# Design review: a minibinder for a Lentisphaerota plasmid stabilization protein

The target is a plasmid stabilization protein from Lentisphaerota.

Target sequence: MKVLFYAEAVQELRDAASYYKSIYTELGLDFQAEIKTQIHKISENPELSPIRDDMTRRISLARFPYFIIYLLEKDIIWIVAVAHHKRFPDYWKNRI

Starting binder sequence: SLYYELYQLAKKQIDTLEDFGLIPKMSEEEKRELIEEAIEEVEEEVEKNKNKIEAVAQIYAEKQ

Folding the sequences together gives this model.
Amino acid sequence: MKVLFYAEAVQELRDAASYYKSIYTELGLDFQAEIKTQIHKISENPELSPIRDDMTRRISLARFPYFIIYLLEKDIIWIVAVAHHKRFPDYWKNRI
Amino acid sequence: SLYYELYQLAKKQIDTLEDFGLIPKMSEEEKRELIEEAIEEVEEEVEKNKNKIEAVAQIYAEKQ
């Protein structure tokens, strides 16, 4: 299934990877690898995560305090946000 | 200058996705061609097509 990214989500990916790399390089690489793994999981079975009232779905990273927020629309998976757990809940809702 | 701004935004997004391994590696020429095609489509269509620039990067992620 095709996966597309909102520009804001790509910026969040870049910012998070930069943050973890600034601590030490391997940590940033670990973040990137887990994102790749989770995106692949979503692409294989996008409906495993329950749909919410706002029509979004989410999965948590295992090692990092982030959610991947996504929508299914017309056989496309849209990555809406890569949201740190400590941000205000639903701050990304104005994107959809 | 809207063309230049769209180009730089698309390039940044493609480079980020490439660095994450979410799309296959591409030469700078391949990236340029994809971005130019995407911008051409946006300029011919209403603004609701602005996500096409971001979609270009994802096409290569599915080539595996």

All structures and binding outcomes here were predicted by computer, and none was measured in an experiment.

## The first helix and the loop after it

The first variant, K12R/D19E, left predicted affinity about where it was. Both edits, in the binder's first helix, preserved charge. R12 lay against target R14 as the lysine had, with two positive charges still close together. The longer E19 kept the hydrogen bond to target Q32 and added a salt bridge with target K21. Elsewhere, binder E62 came into contact with target L4, while binder T16 lost its hydrogen bond to target R14. These changes may have offset one another, and the starting design remained the incumbent.

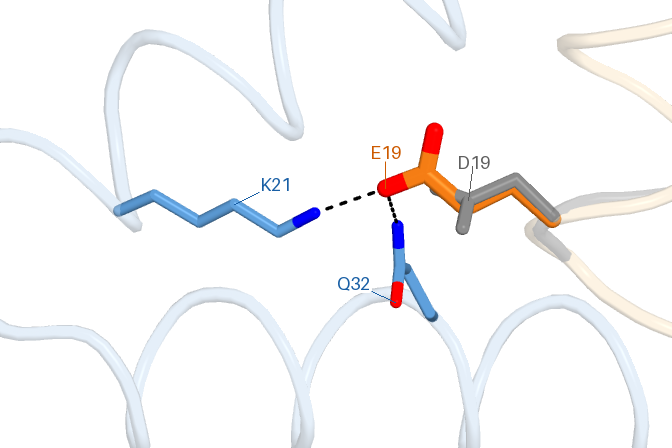
The D19E edit beside target K21 and Q32, with the old side chain in gray, the new one in orange and target residues in blue. The close-ups each come from a single predicted structure, whose polar contacts are dashed; the discussion ignores those that don't recur across predictions.

Q13Y/F20V/Q58F was expected to be a weaker binder and was dropped. The model could not place it reliably on the target, so only the old contacts offer clues. Binder Q13 had rested on target V10, and Q58, in the third helix, had no consistent partner. Binder F20 had sat among target L13, A17, F31, Q32 and I35, a largely nonpolar pocket on the target's helices. Valine would fill much less of that space, making F20V the likeliest cause, although it was not tested alone.

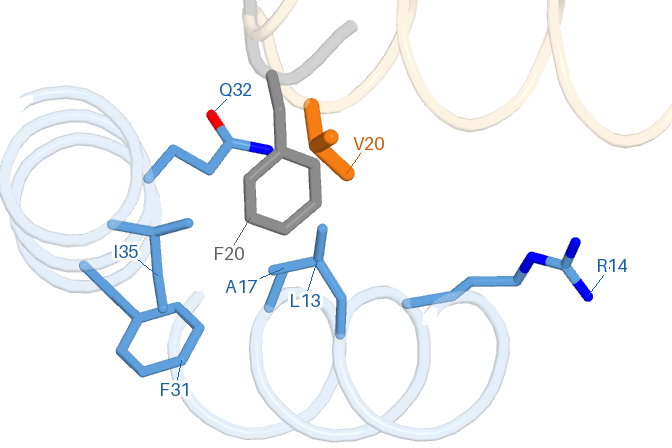
The F20V edit amid target L13, R14, A17, F31, Q32 and I35.

A predicted loss also followed L17R/L22I, which had no dependable binding position and was set aside. Binder L17 had leaned on target F5 and V10, and L22, in the loop after the first helix, on target F5 and I39. Arginine would bring a charge onto this hydrophobic surface, while isoleucine branches closer to the backbone than leucine and might fit differently. Either edit could have been responsible.

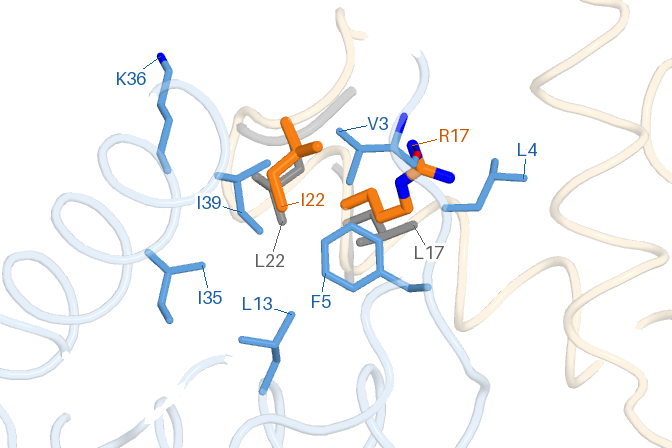
The L22I and L17R edits, with nearby target residues including F5, L13, I35 and I39.

L17W, on its own, was predicted to diminish binding and was not kept. The leucine's contacts with target F5 and V10 gave way to an uncertain docking arrangement. Since tryptophan is also hydrophobic, nonpolar character alone was evidently not enough, and the site probably favored leucine's size and shape.

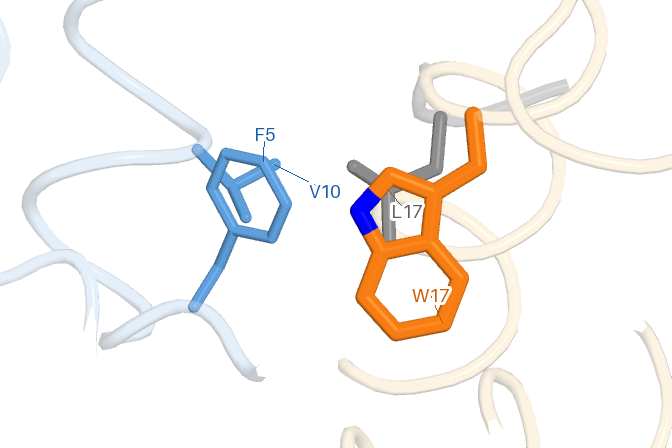
The L17W edit next to target F5 and V10.

Q13R/L17I/D19K was inferior by the score, leaving the starting design in place. It too lacked a trustworthy placement. The original residues had met target V10 (Q13), F5 and V10 (L17), and Q32 (D19). The variant added positive charge to a helix facing target R14 and K21, and changed the branching at position 17. Repulsion and a poorer fit were both plausible, but could not be separated.

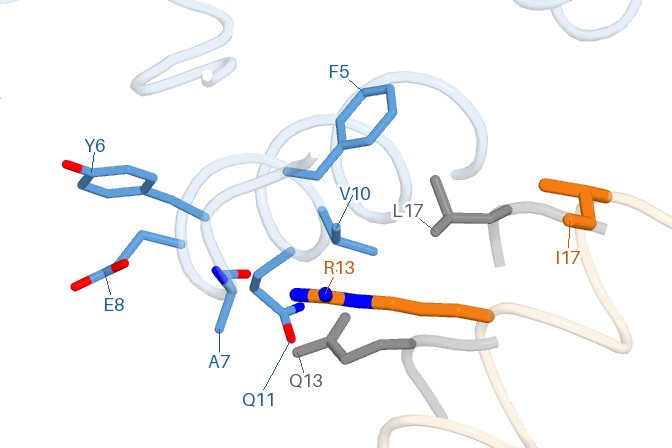
The Q13R and L17I edits, with the variant laid onto the earlier design's pose near target F5, A7, V10 and Q11.

## The third helix and the start of the target chain

With I53Q, predicted affinity rose. The isoleucine, in the binder's third helix, had made no persistent contact with the target, whereas the glutamine rested against target A7. A longer side chain with a polar tip may have suited this partly exposed edge, beside the acidic target E8. As the only edit, it accounted for the gain, and the variant became the incumbent.

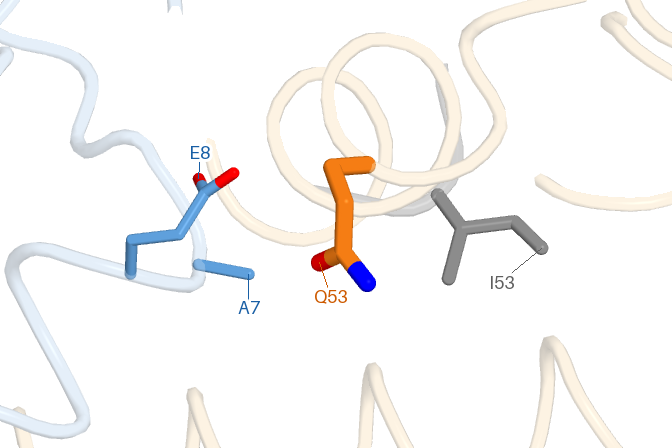
The I53Q edit near target A7 and E8, with the old binder laid onto the new pose.

A57N/Y60F brought a further predicted gain and was carried forward. Binder A57 had only grazed target F5 and W78, but N57 formed hydrogen bonds to target E8 and the backbone of A7. Binder Y60 had contacted target L4 and F5 and hydrogen-bonded to the F5 backbone. Lacking the hydroxyl, F60 gave up that bond and lay across target F5, A7 and V10.

Other binder residues gained contacts too: Q13 bonded to the backbone of target A7, Q53 reached target E8, and Q64 bonded to the backbone of target F5. The third helix appeared to have settled into a better fit, though neither edit could be credited alone.

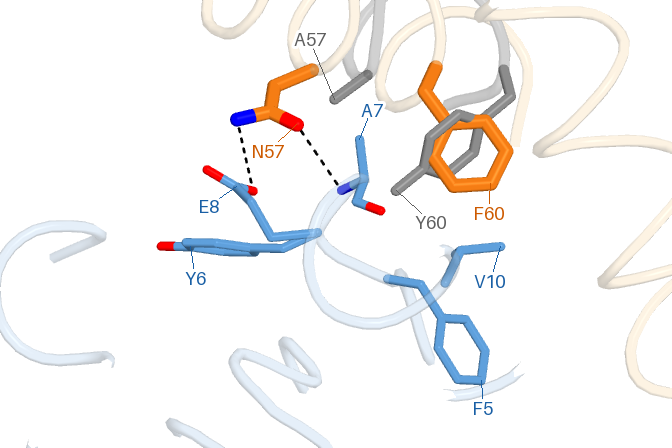
The Y60F and A57N edits among target F5, Y6, A7, E8 and V10, with the old binder laid onto the new pose.

## The hydrophobic pocket and the rim of the first helix

Predicted affinity fell sharply with K12R/F20D/A61L, which was discarded. No reliable complex emerged. In the incumbent, binder K12 had contacted target R14, including through a backbone hydrogen bond, and A61 had touched target W78. K12R had been tolerated in the first variant, while leucine at 61 might have crowded the tryptophan. The main suspect was F20D, which put a small, charged side chain where a ring had filled the pocket around target L13, F31 and I35.

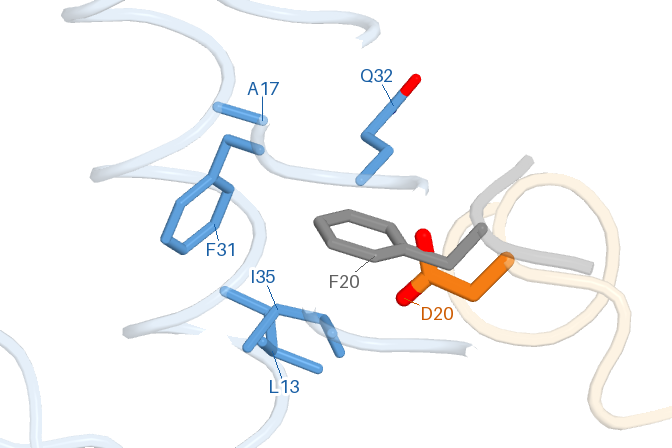
The F20D edit, with the variant laid onto the earlier design's pose beside target L13, A17, F31, Q32 and I35.

K12R/Q13L/K63L was predicted to boost binding and became the incumbent. Binder L13 kept the glutamine's contacts with target A7 and V10 but could not make its hydrogen bonds to the A7 backbone and R14. Binder R12 stayed against target R14 without the earlier backbone bond, and position 63 had no regular partner before or after.

The hydrogen bonds from binder T16 to target R14 and from N57 to the target A7 backbone also disappeared, as did Q53's contact with target E8. One reading is that leucine's fit on the nonpolar A7 and V10 outweighed these losses, but Q13L was not isolated.

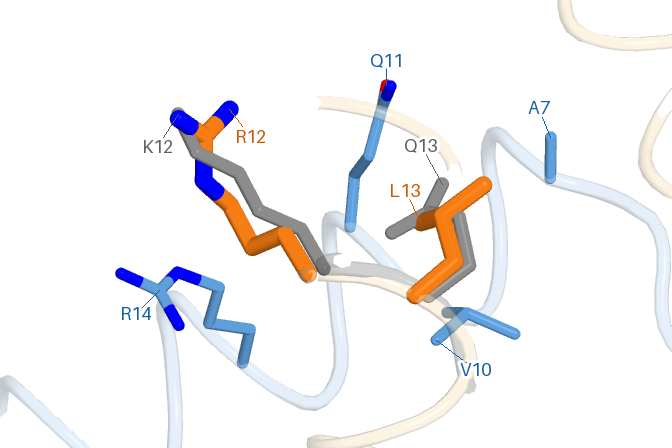
The Q13L and K12R edits facing target A7, V10, Q11 and R14.

T16D/D19P/F20S produced a large predicted loss and was rejected. Its position on the target was unresolved. Binder T16 had lain against target V10 and R14, and D19 by then paired with target K21 as well as Q32. Aspartate at 16 would put a charge beside a valine, proline at 19 would remove those polar bonds and could distort the helix, and serine at 20 would leave the pocket largely empty. Any of these could have contributed.

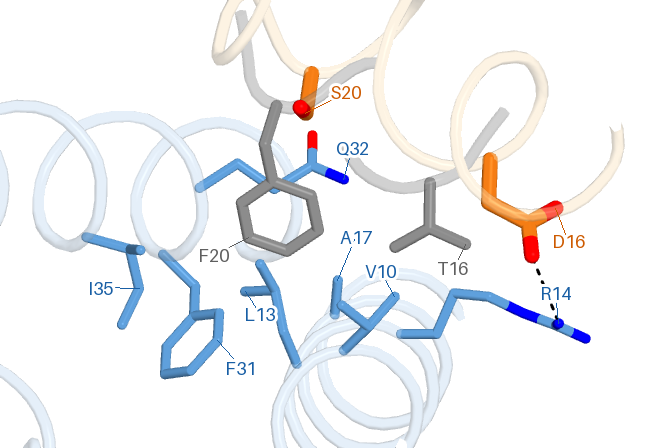
The F20S and T16D edits, with target residues including V10, L13, R14, F31 and I35.

L13K/D19Y was expected to be a much weaker binder, and the incumbent stood. Binder K13 still touched target A7 and V10, but brought a positive charge to that nonpolar patch, near target R14. Y19 lay against target Q32 with a backbone hydrogen bond, and the salt bridge to target K21 was gone. Binder L22 lost contact with target K36, while Q64 gained contact with target F5. The lost ion pair and the new charge were both likely costs.

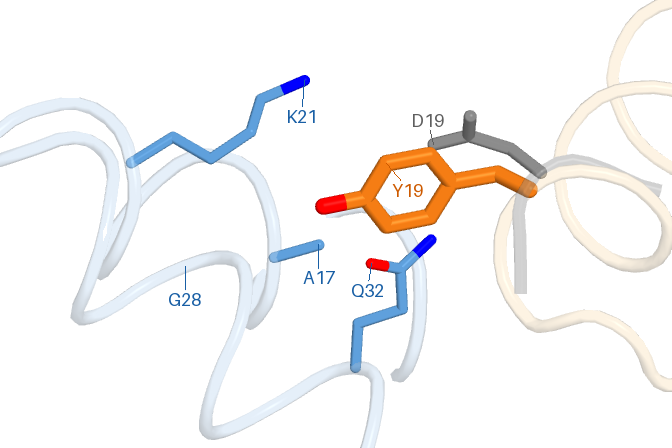
The D19Y edit near target A17, K21, G28 and Q32.

## Around target A7 and F5

E45A/V56L was superior by the score and was adopted. Position 45, in the binder's second helix, made no lasting target contact as either residue. In the third helix, V56 had scarcely reached target A7, whereas the longer L56 sat firmly against it. Binder Q53 regained target E8, and Q64 gained contact with target F5. Closing the gap over A7 was the more direct explanation, though an indirect effect of the helix-favoring alanine remained possible.

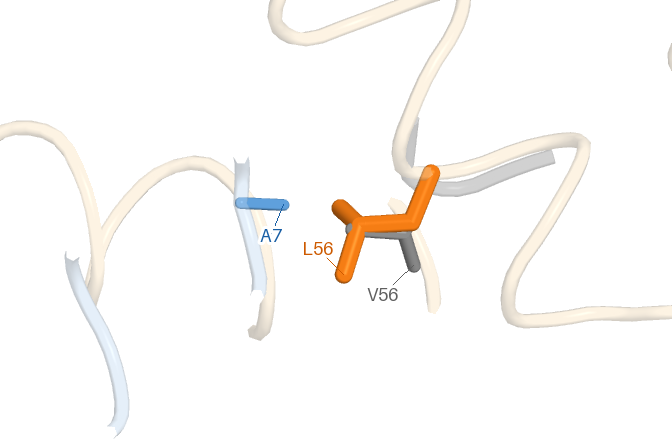
The V56L edit beside target A7.

For L13F/Q64L, predicted affinity dropped, and neither edit was retained. Binder F13 kept target A7 and V10 and extended to Q11. At the binder's C-terminus, Q64 had contacted target L4 and F5, bonded to the F5 backbone and made a backbone hydrogen bond with target K2. L64 kept only L4, and binder F60 lost its contact with target F5. The glutamine's amide may have anchored the tail to the target's strand, although the bulkier F13 could also have displaced its neighbors.

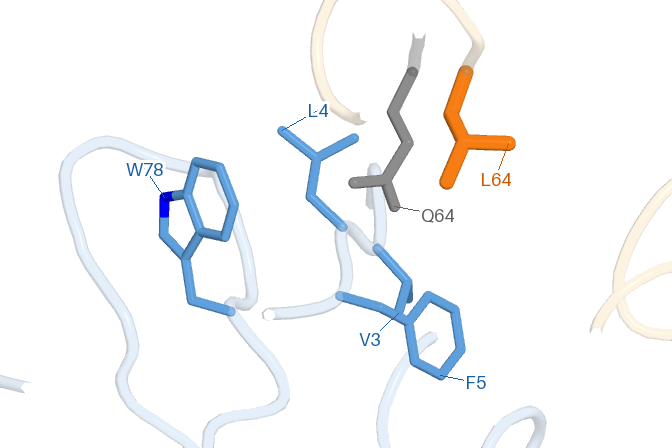
The Q64L edit alongside target V3, L4, F5 and W78.

L22F/L56I/Q64M was predicted to diminish binding greatly and was abandoned. Binder F22 kept the leucine's contacts with target F5, K36 and I39 and added I35, so a wider footprint did not ensure a better design. I56 only brushed target A7, much as the similarly branched valine had. M64 stayed on target L4 and F5 but lost the glutamine's hydrogen bonds, and binder R12 no longer lay against target R14. The blame could not be assigned to one edit.

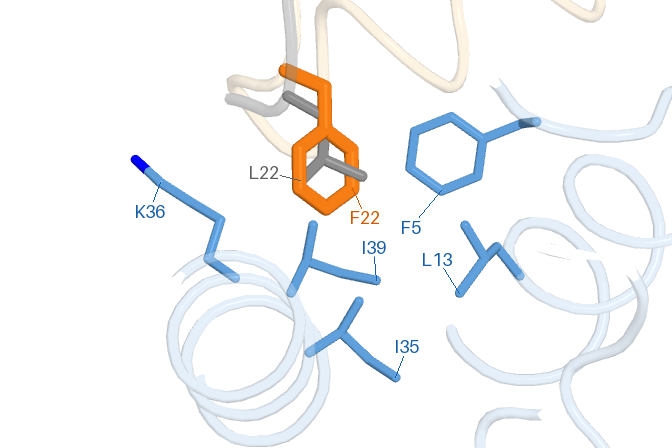
The L22F edit among target F5, L13, I35, K36 and I39.

L22H/A61S likewise gave a steep predicted loss and was not adopted. The model found no convincing placement for it. Binder A61 had no stable target contact in this incumbent, so suspicion fell on the loss of L22 from target F5, K36 and I39. Histidine is flatter and more polar than leucine, and probably suited that surface poorly.

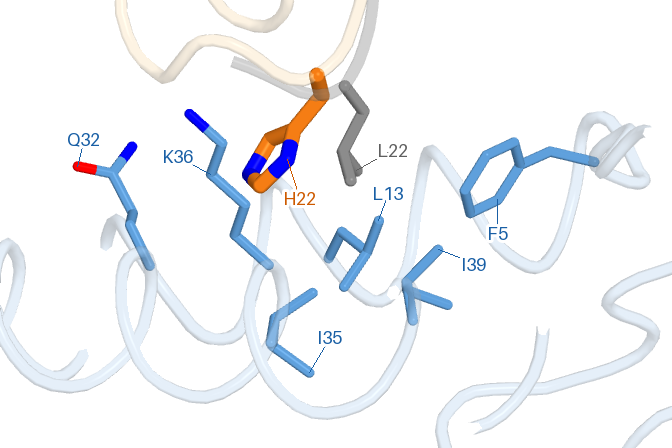
The L22H edit, with the variant laid onto the earlier design's pose near target F5, I35, K36 and I39.

Q58I was expected to be a stronger binder and was kept. Neither residue at this third-helix position engaged the target consistently, and the only contact change was that binder Q64 no longer rested on target F5. The contacts did not explain the gain.

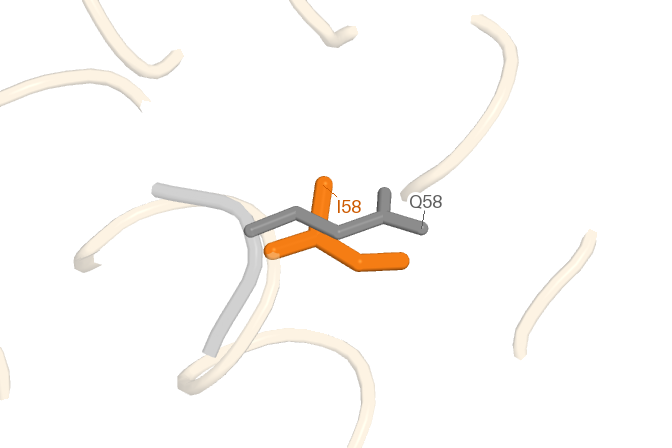
The Q58I edit, with no target residue close enough to be drawn.

## The resulting design

The Q58I variant was the best overall, carrying K12R/Q13L/E45A/I53Q/V56L/A57N/Q58I/Y60F/K63L relative to the start. It was predicted to bind far better than the starting design, and its interface was modelled with confidence.

Final binder sequence: SLYYELYQLAKRLIDTLEDFGLIPKMSEEEKRELIEEAIEEVEEAVEKNKNKQEALNIIFAELQ

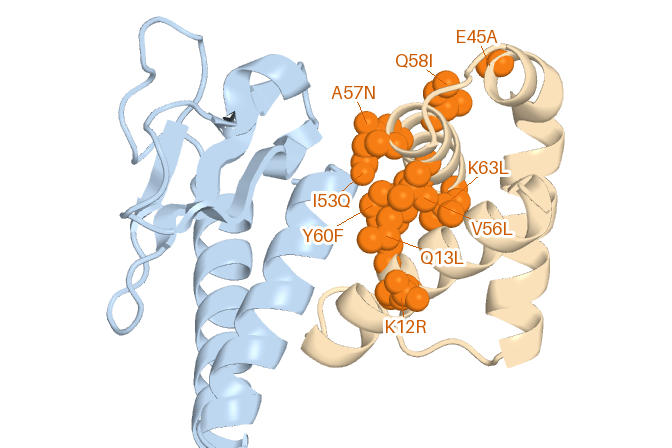
The whole final complex, with the target in pale blue, the binder in pale orange and side chains that differ from the start as orange spheres.

## What the target wants from a binder

The predictions favored a hydrophobic center: binder F20 in the pocket of target L13, A17, F31, Q32 and I35, L17 on target F5 and V10, and L22 on target F5, K36 and I39. Every variant that altered one of these fared worse, even with another nonpolar residue, although only L17W was tested alone. Around target A7 and V10, the favored designs had leucine at binder positions 13 and 56 and phenylalanine at 60, with T16 also covering V10.

At the rim, the predictions favored polar side chains: an acid at binder position 19 for target K21 and Q32, Q53 and N57 beside target E8, and Q64 for the backbone of target F5. Lysine and arginine both appeared acceptable at binder position 12. They argued against small or charged residues at 20, reshaping the leucines at 17 and 22, positive or aromatic residues at 13, isoleucine or valine at 56, and giving up the acid at 19 or the amide at 64. Most of this evidence came from combined edits, so it supports the overall pattern more firmly than any single substitution.